# An antibody Fv against a YrhB domain-containing protein

The antibody covered a mixed greasy and polar surface on the YrhB domain-containing protein of Chromobacterium violaceum. Helical and loop segments offered a leucine, a phenylalanine and a valine among charged side chains, and the surface continued onto a hydrophobic patch of strand and loop residues. All structures and binding outcomes described here were computed, and none was measured.

Target sequence: MKVEDALVMARDYIAKNIPPSSNGGRFVIVLDGIAEEDDGWFFPYQTEKFLETKDLQFSVVGNWPVFVSKDGRIGLRRFGAPFSPKLEE

Starting Fv: VH: EVQLVESGGGLVRPGRSLRLSCTVSGFTVSSGGMSWVRQAPGKGLEWISFIMAGYPGSTKEYAASVKGRFTISRDDSKNIAYLQMNSLKTEDTAVYYCTRFYIHPDPGEDVEKRYVWGQGTTVTVSS VL: DIQMTQSPSSLSASVGDRVTITCRTSQDVSKYLAWYQQKPGKAPKLLIFDATSLFTGVPSRFSGSGSGTVFTLTISSLQPEDFAAYYCQQLRKLPLTFGQGTRLEIK

Modelled complex:
Amino acid sequence: MKVEDALVMARDYIAKNIPPSSNGGRFVIVLDGIAEEDDGWFFPYQTEKFLETKDLQFSVVGNWPVFVSKDGRIGLRRFGAPFSPKLEE
Amino acid sequence: EVQLVESGGGLVRPGRSLRLSCTVSGFTVSSGGMSWVRQAPGKGLEWISFIMAGYPGSTKEYAASVKGRFTISRDDSKNIAYLQMNSLKTEDTAVYYCTRFYIHPDPGEDVEKRYVWGQGTTVTVSS
Amino acid sequence: DIQMTQSPSSLSASVGDRVTITCRTSQDVSKYLAWYQQKPGKAPKLLIFDATSLFTGVPSRFSGSGSGTVFTLTISSLQPEDFAAYYCQQLRKLPLTFGQGTRLEIK
Repeated sequence: MKVEDALVMARDYIAKNIPPSSNGGRFVIVLDGIAEEDDGWFFPYQTEKFLETKDLQFSVVGNWPVFVSKDGRIGLRRFGAPFSPKLEE
Repeated sequence: EVQLVESGGGLVRPGRSLRLSCTVSGFTVSSGGMSWVRQAPGKGLEWISFIMAGYPGSTKEYAASVKGRFTISRDDSKNIAYLQMNSLKTEDTAVYYCTRFYIHPDPGEDVEKRYVWGQGTTVTVSS
Repeated sequence: DIQMTQSPSSLSASVGDRVTITCRTSQDVSKYLAWYQQKPGKAPKLLIFDATSLFTGVPSRFSGSGSGTVFTLTISSLQPEDFAAYYCQQLRKLPLTFGQGTRLEIK
């Protein structure tokens, strides 16, 4: 799997599983924050409004990035934690 | 309790580099943004840098006076924030504070965790 | 960038006086405005957060008011230990800018 394919999966995952923020609206992947590990890629995300305006009231913190494994599994993963396909909690 | 402790200050010559550290204790740093603020002798407070979170590509911002020369970073596994200061100038002479601010209160979160300042570390840039 | 202008830049007052310091912002910062006190050689101390809320342990003679673009710090009865510099900071939008400061001298 290439990172471009994983990015499409990550965008779909966000659209499907991460509802828009009430203040900041829709989430987008922070493209220059994409990080590769041996087993996959991290796709951090943030509200589009915060990225455009730098207004902190639109920001979200504590959200785990989307992780896409090279074998095609997807979920939220905290850096340094075992991969889990389930949402945080 | 909640503490920020800066370290790494000292005397350096112009053009050299220095790295400041900010060690966090009493809470998990991953839940909020971190800033560096400086104060030159006899001058006011100047915000100089911010980092939103400890993952790659998280939002970083810089004051125009330091942009291109200073780099903020953080390592949440160690509860540390850093300020890498390159191409130092005499006007960078200041006390450097690390600070924490978090705009979104959790229900029941203590204000003491939202607004935290360290005691500062002194950087002197002199020939 | 949001410009922060404090007035006055300095003032002298007597013990017991009522002192008012104003912070004006170039853009709406809602309630996200903090006031700090700083004594010589010391780190700044938070006095007021969210424009009007008194931080724990701060004497009740300090109060904050305002929202949006105009904010006021008031000391209702000045004490000798209130000799200090005072700063406002907006915490809504990056960069998180400070006012230029107000130096309060006790006469």

Residues were numbered sequentially along each chain, without an antibody numbering scheme.

In the starting model, target L56 lay among heavy-chain F50, F101 and I103 and light-chain L94 and L96. Light-chain CDR-L3 formed backbone hydrogen bonds with target K54 and L56, while salt bridges joined light-chain R92 to target D55 and heavy-chain E61 to target K54. Heavy-chain CDR-H2 also reached target A35, P44, F50 and V61. Each mutant was made from, and compared with, the parent sequence, meaning the best design up to that point.

## The heavy-chain loops around target L56

Heavy-chain I103Y, in CDR-H3, ranked higher than the starting design. The isoleucine had touched target L56 and Q57; the tyrosine kept L56, and light-chain Y32 now hydrogen-bonded to Q57. Heavy-chain A53 and Y55 gained contact with target V61 and P65, respectively, while heavy-chain F101 and light-chain L96 drew away from L56. The larger ring may have helped by reseating the surrounding loops. This mutant became the parent sequence.

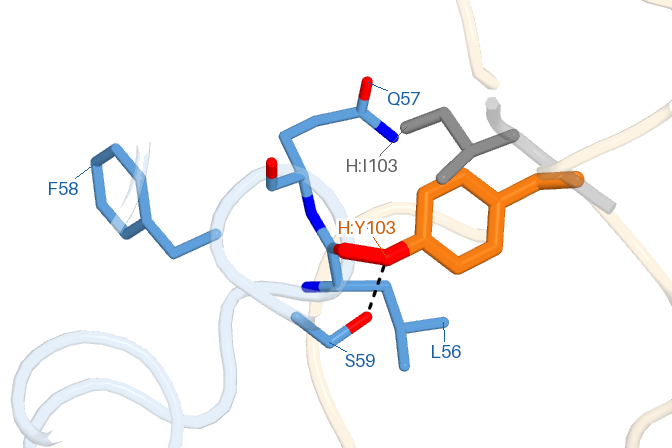
Heavy-chain I103Y is shown near target L56 and Q57, with the old side chain gray, the new one orange and target residues blue. Throughout, dashed lines are the polar contacts of just the one model drawn; the text counts only contacts that most of the models share.

With heavy-chain M52W, in CDR-H2, computed binding went down sharply. The methionine had rested against target F50 and S59, and the tryptophan added L56 and V61. Heavy-chain P56 gained target A35, but heavy-chain A53 lost V61. Despite its wider reach, the rigid indole probably crowded a space that suited a slender, flexible side chain.

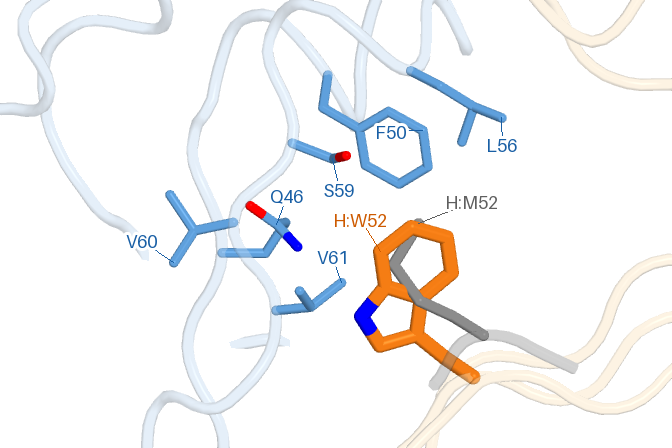
Heavy-chain M52W is shown among target F50, L56, S59 and V61.

## The hydrophobic patch and the CDR-H3 aromatics

Heavy-chain Y55F left computed binding about the same. This CDR-H2 tyrosine had lain against target P44, P65 and F79, and phenylalanine kept those neighbours while adding A35 and F42. The hydroxyl appeared dispensable on this nonpolar patch, but the extra contacts brought no clear benefit, and the tyrosine stayed.

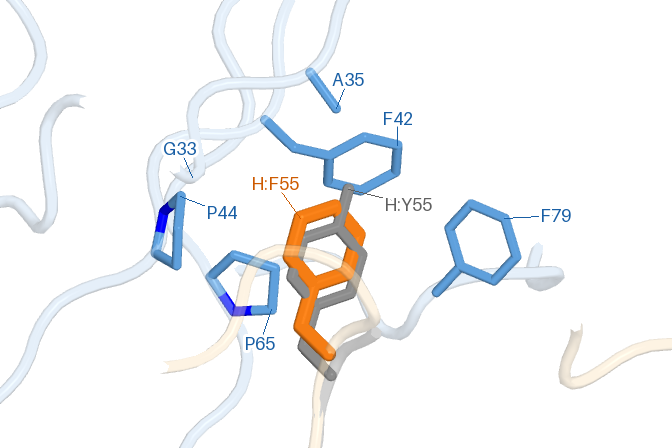
Heavy-chain Y55F is shown beside target A35, F42, P44, P65 and F79.

Heavy-chain F101L, in CDR-H3, was a poorer predicted binder. The phenylalanine had only grazed target L56, and leucine made no lasting target contact. The losses spread further: heavy-chain A53 left target V61, heavy-chain Y55 left P65, and light-chain K93 left K54. This suggested that the ring supported the shape of the binding site.

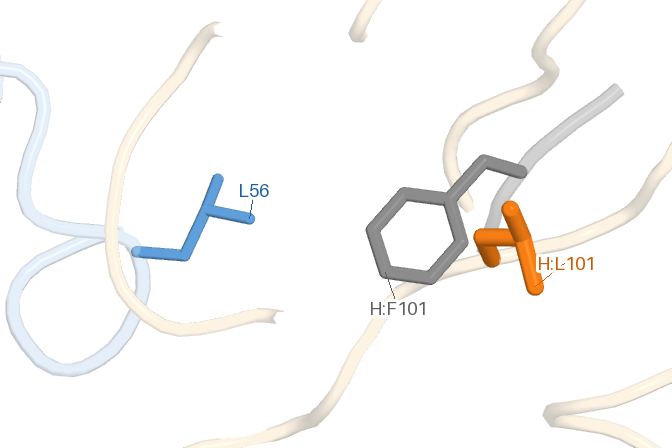
Heavy-chain F101L is shown with target L56.

The heavy-chain Y103K mutant ranked lower. Lysine still touched target L56, but heavy-chain A53 and H104 lost target V61, and the hydrogen bond from light-chain Y32 to target Q57 disappeared, although heavy-chain P56 gained target A35. Like isoleucine, lysine apparently could not brace its neighbours as a broad ring did.

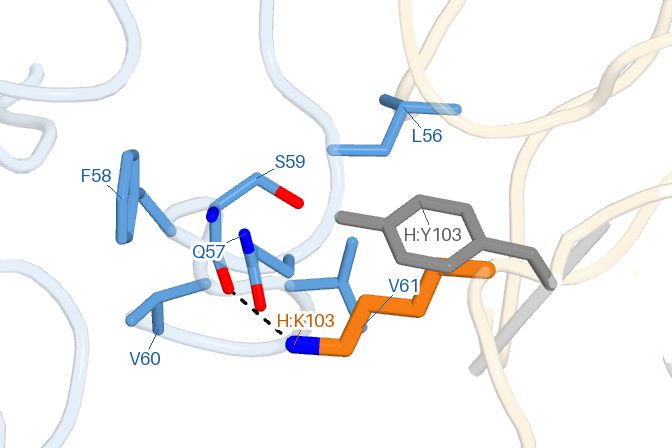
Heavy-chain Y103K is shown near target L56, Q57 and V61.

Heavy-chain Y102W, also in CDR-H3, ranked level with the parent sequence and was not kept. Tryptophan met target V61 just as tyrosine had, so the larger ring found no new partner.

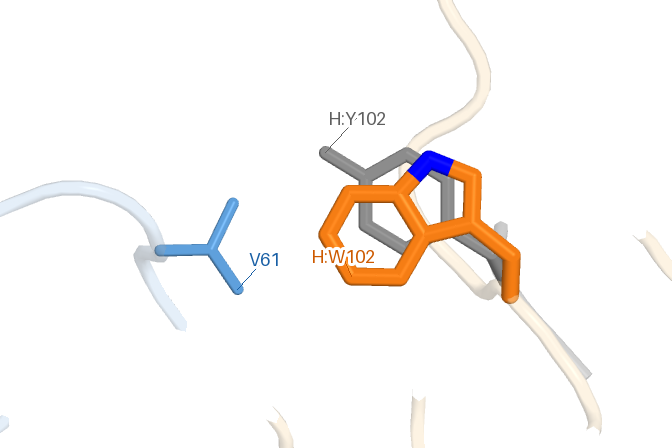
Heavy-chain Y102W is shown beside target V61.

Computed binding hardly moved with heavy-chain Y55M. Methionine retained target P65 and F79, gave up P44 and reached W64 and R78, while heavy-chain H104 gained a hydrogen bond to the backbone of target L56. The patch seemed to accept a flexible hydrophobic side chain as readily as a ring, and the parent sequence was retained.

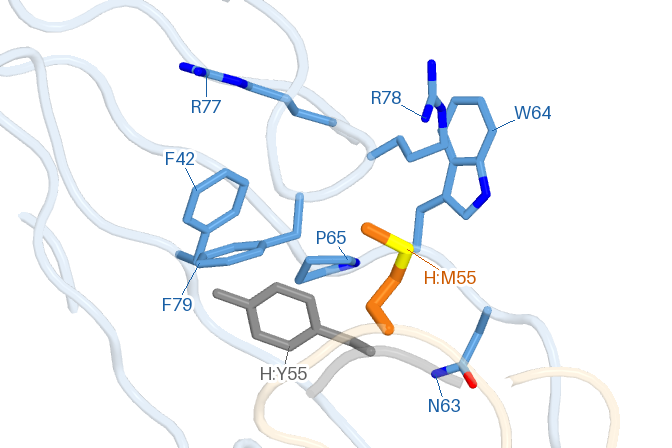
Heavy-chain Y55M is shown with target W64, P65, R78 and F79.

Heavy-chain Y102E was about equal by the score and was not carried forward. Glutamate gave up the tyrosine's contact with target V61, while heavy-chain H104 gained contact with target Q57 and a hydrogen bond to the L56 backbone. Either the ring had contributed little or the histidine made up for its absence.

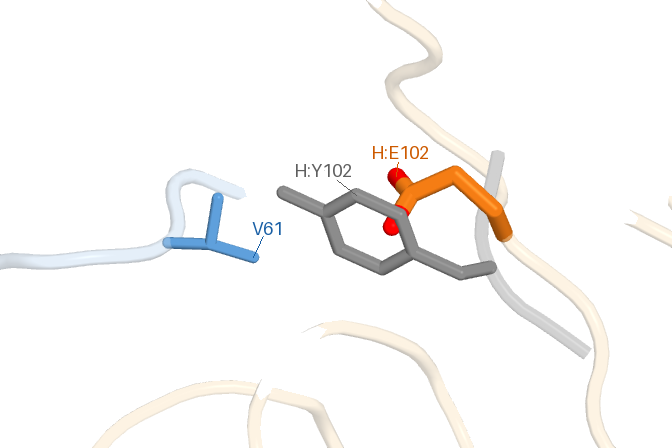
Heavy-chain Y102E is shown near target V61.

Heavy-chain Y55F + heavy-chain P56L + light-chain Y32F gave a comparable predicted binder. In CDR-H2, F55 kept target F79 but lost P44 and P65, and the new leucine touched F79 as proline had. In CDR-L1, F32 stayed against target Q57 but lacked the hydroxyl needed for the hydrogen bond. That bond therefore seemed inessential, although opposing effects could have cancelled. None of these substitutions was kept.

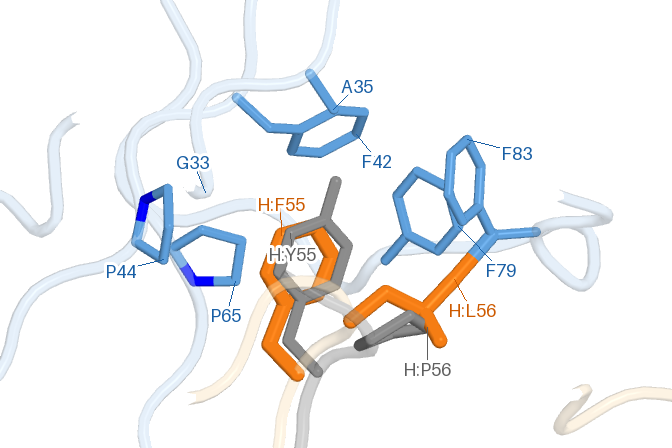
Heavy-chain Y55F + P56L is shown with target P44, P65 and F79.

Heavy-chain F101I proved inferior by the score. Isoleucine lost the ring's faint touch on target L56, and the contacts of heavy-chain A53 with target V61 and heavy-chain Y55 with P65 went too, as did the hydrogen bond from light-chain Y32 to Q57. Both aliphatic replacements had now fallen short, suggesting that the bulk or flatness of phenylalanine mattered beyond its hydrophobicity.

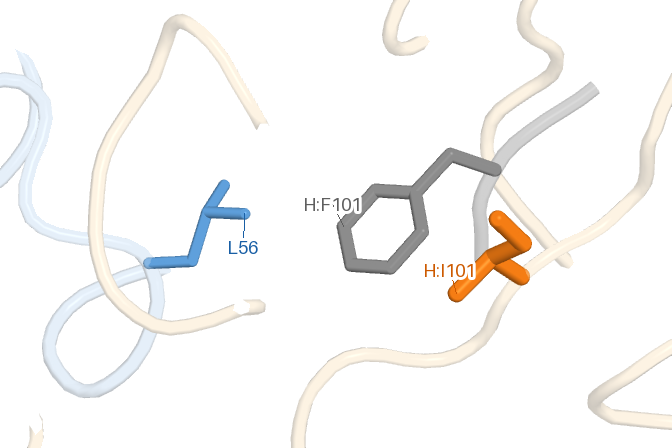
Heavy-chain F101I is shown with target L56.

## The target segment from F50 to V61

Computed binding went up with heavy-chain T59Y, in CDR-H2. Threonine had reached only target F50, whereas tyrosine extended across F50, L51 and K54. Heavy-chain H104 gained target Q57, and heavy-chain E61 no longer lay against K54. The ring plausibly covered nonpolar surface beyond the reach of threonine, including the hydrocarbon stem of the lysine. T59Y joined I103Y in the parent sequence.

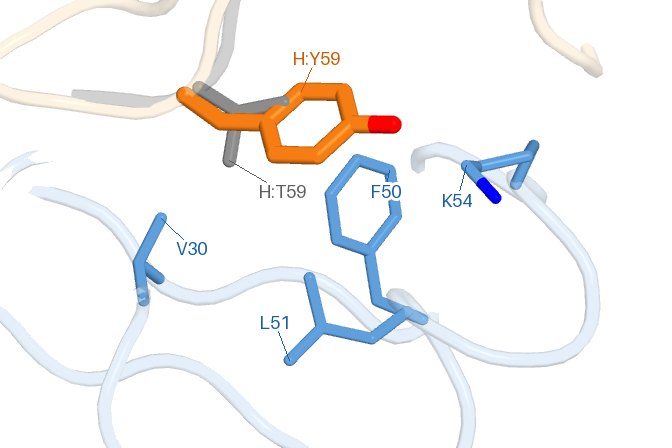
Heavy-chain T59Y is shown beside target F50, L51 and K54.

Heavy-chain Y102A + heavy-chain Y103F + light-chain K93P ranked below this new parent sequence. Alanine lost a marginal contact with target V61, while phenylalanine preserved the tyrosine's contacts with L56 and V61. In CDR-L3, lysine had rested on target K54 and D55, but proline only skimmed T53 through L56. Light-chain L96 regained target L56, and heavy-chain A53 lost V61. Proline may have strained a loop that bonded to the target through its backbone, but no mutant isolated its effect.

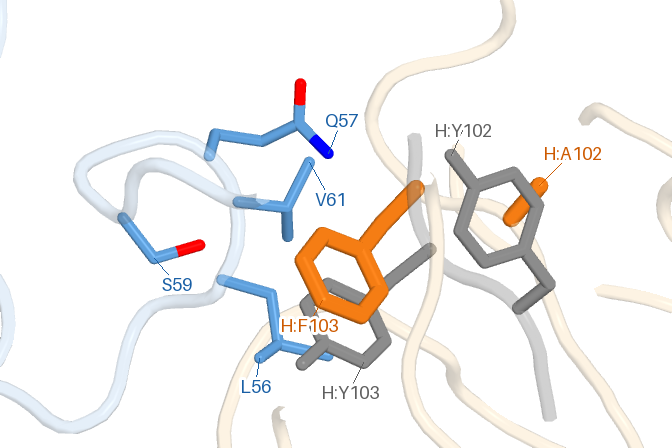
Heavy-chain Y102A + Y103F is shown near target L56, Q57, S59 and V61.

Heavy-chain H104S + light-chain R92S + light-chain K93R made a poorer predicted binder. The CDR-H3 histidine had hydrogen-bonded to target S59 and to the backbone of L56 and S59, and had touched Q57 and V61; serine held none of these. Light-chain S92 kept the backbone bond to target L56 but lost the salt bridge to D55. Light-chain R93 formed its own bridge to D55 while losing K54, and heavy-chain M52 gained target V61. Since the charge pair was replaced, losing the histidine's network was a plausible cause, though the substitutions were tested only together.

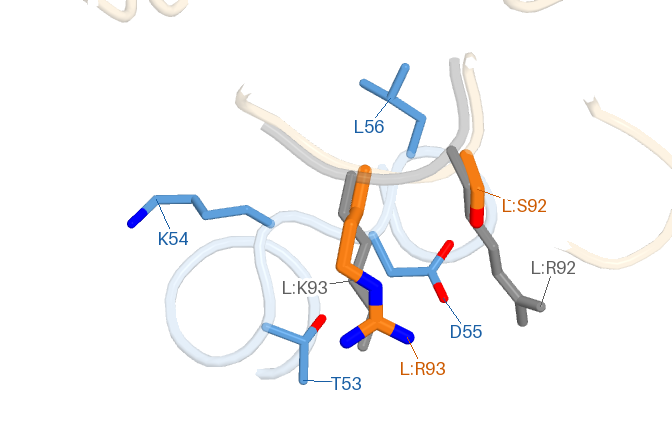
Light-chain R92S + K93R is shown with target K54, D55 and L56.

Heavy-chain Y102D made little difference to computed binding and was not kept. Tyrosine had only brushed target V61, and aspartate held no target contact. Heavy-chain F101 gained target L56, heavy-chain H104 settled against S59 and V60, and heavy-chain A53 lost V61. Together with the tryptophan and glutamate results, this marked position 102 as tolerant of both size and negative charge.

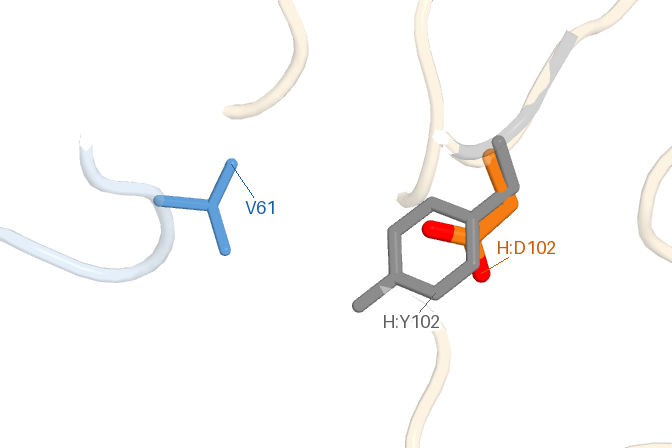
Heavy-chain Y102D is shown near target V61.

## CDR-H2 and the patch around target F79

Heavy-chain S31A + Y55R + S58P was a better predicted binder. Neither position 31, in CDR-H1, nor position 58, in CDR-H2, contacted the target consistently before or after. Tyrosine 55 had covered target F42, P44, P65 and F79, whereas arginine kept only F79. Heavy-chain P56 gained target A35 and F42, while heavy-chain A53 lost V61 and heavy-chain H104 lost Q57. These contacts did not clearly explain the gain. The new proline may have stiffened the loop in a useful shape, but no single substitution could be credited, and all three were carried forward.

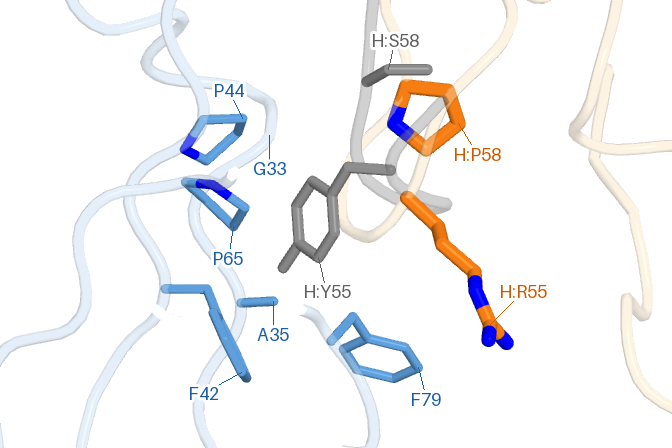
Heavy-chain Y55R + S58P is shown with target A35, F42, P44, P65 and F79.

## The whole interface

The best design carried heavy-chain S31A + Y55R + S58P + T59Y + I103Y and an unchanged light chain. It ranked far higher than the starting design, and its interface was predicted with confidence.

Final Fv: VH: EVQLVESGGGLVRPGRSLRLSCTVSGFTVSAGGMSWVRQAPGKGLEWISFIMAGRPGPYKEYAASVKGRFTISRDDSKNIAYLQMNSLKTEDTAVYYCTRFYYHPDPGEDVEKRYVWGQGTTVTVSS VL: DIQMTQSPSSLSASVGDRVTITCRTSQDVSKYLAWYQQKPGKAPKLLIFDATSLFTGVPSRFSGSGSGTVFTLTISSLQPEDFAAYYCQQLRKLPLTFGQGTRLEIK

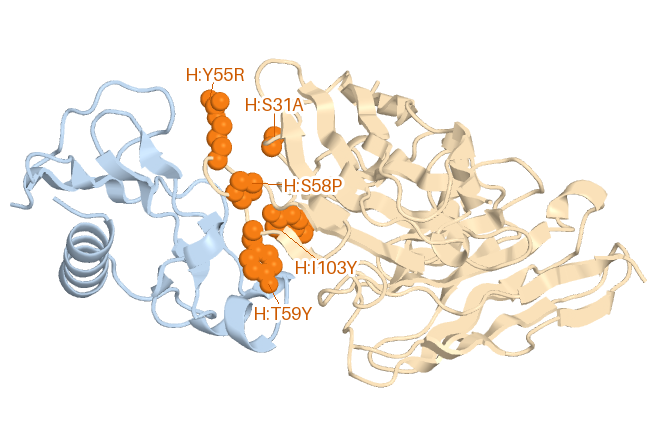
The final complex is shown with the target pale blue, the binder pale orange and the side chains that differ from the start as orange spheres.

The predictions favored a binder that enclosed target L56 and F50 with hydrophobic side chains, supplied by heavy-chain F50, M52, Y59 and Y103 and light-chain L94. The clearest individual gains came from tyrosine at heavy-chain 103, beside target L56 and V61, and at heavy-chain 59, across target F50, L51 and K54. Polar contacts bordered this core: heavy-chain H104 bonded to target S59, light-chain R92 paired with D55, and the CDR-L3 backbone bonded to K54 and L56. Heavy-chain P56 covered target A35, F42 and F79, while heavy-chain positions 55 and 102 accepted varied side chains.

The predictions also favored keeping phenylalanine at heavy-chain 101, despite its scant target contact, and avoiding tryptophan at heavy-chain 52 and lysine at heavy-chain 103. With less certainty, because the evidence came from combined substitutions, they argued against placing proline at light-chain 93 or replacing heavy-chain H104 and light-chain R92 with serine.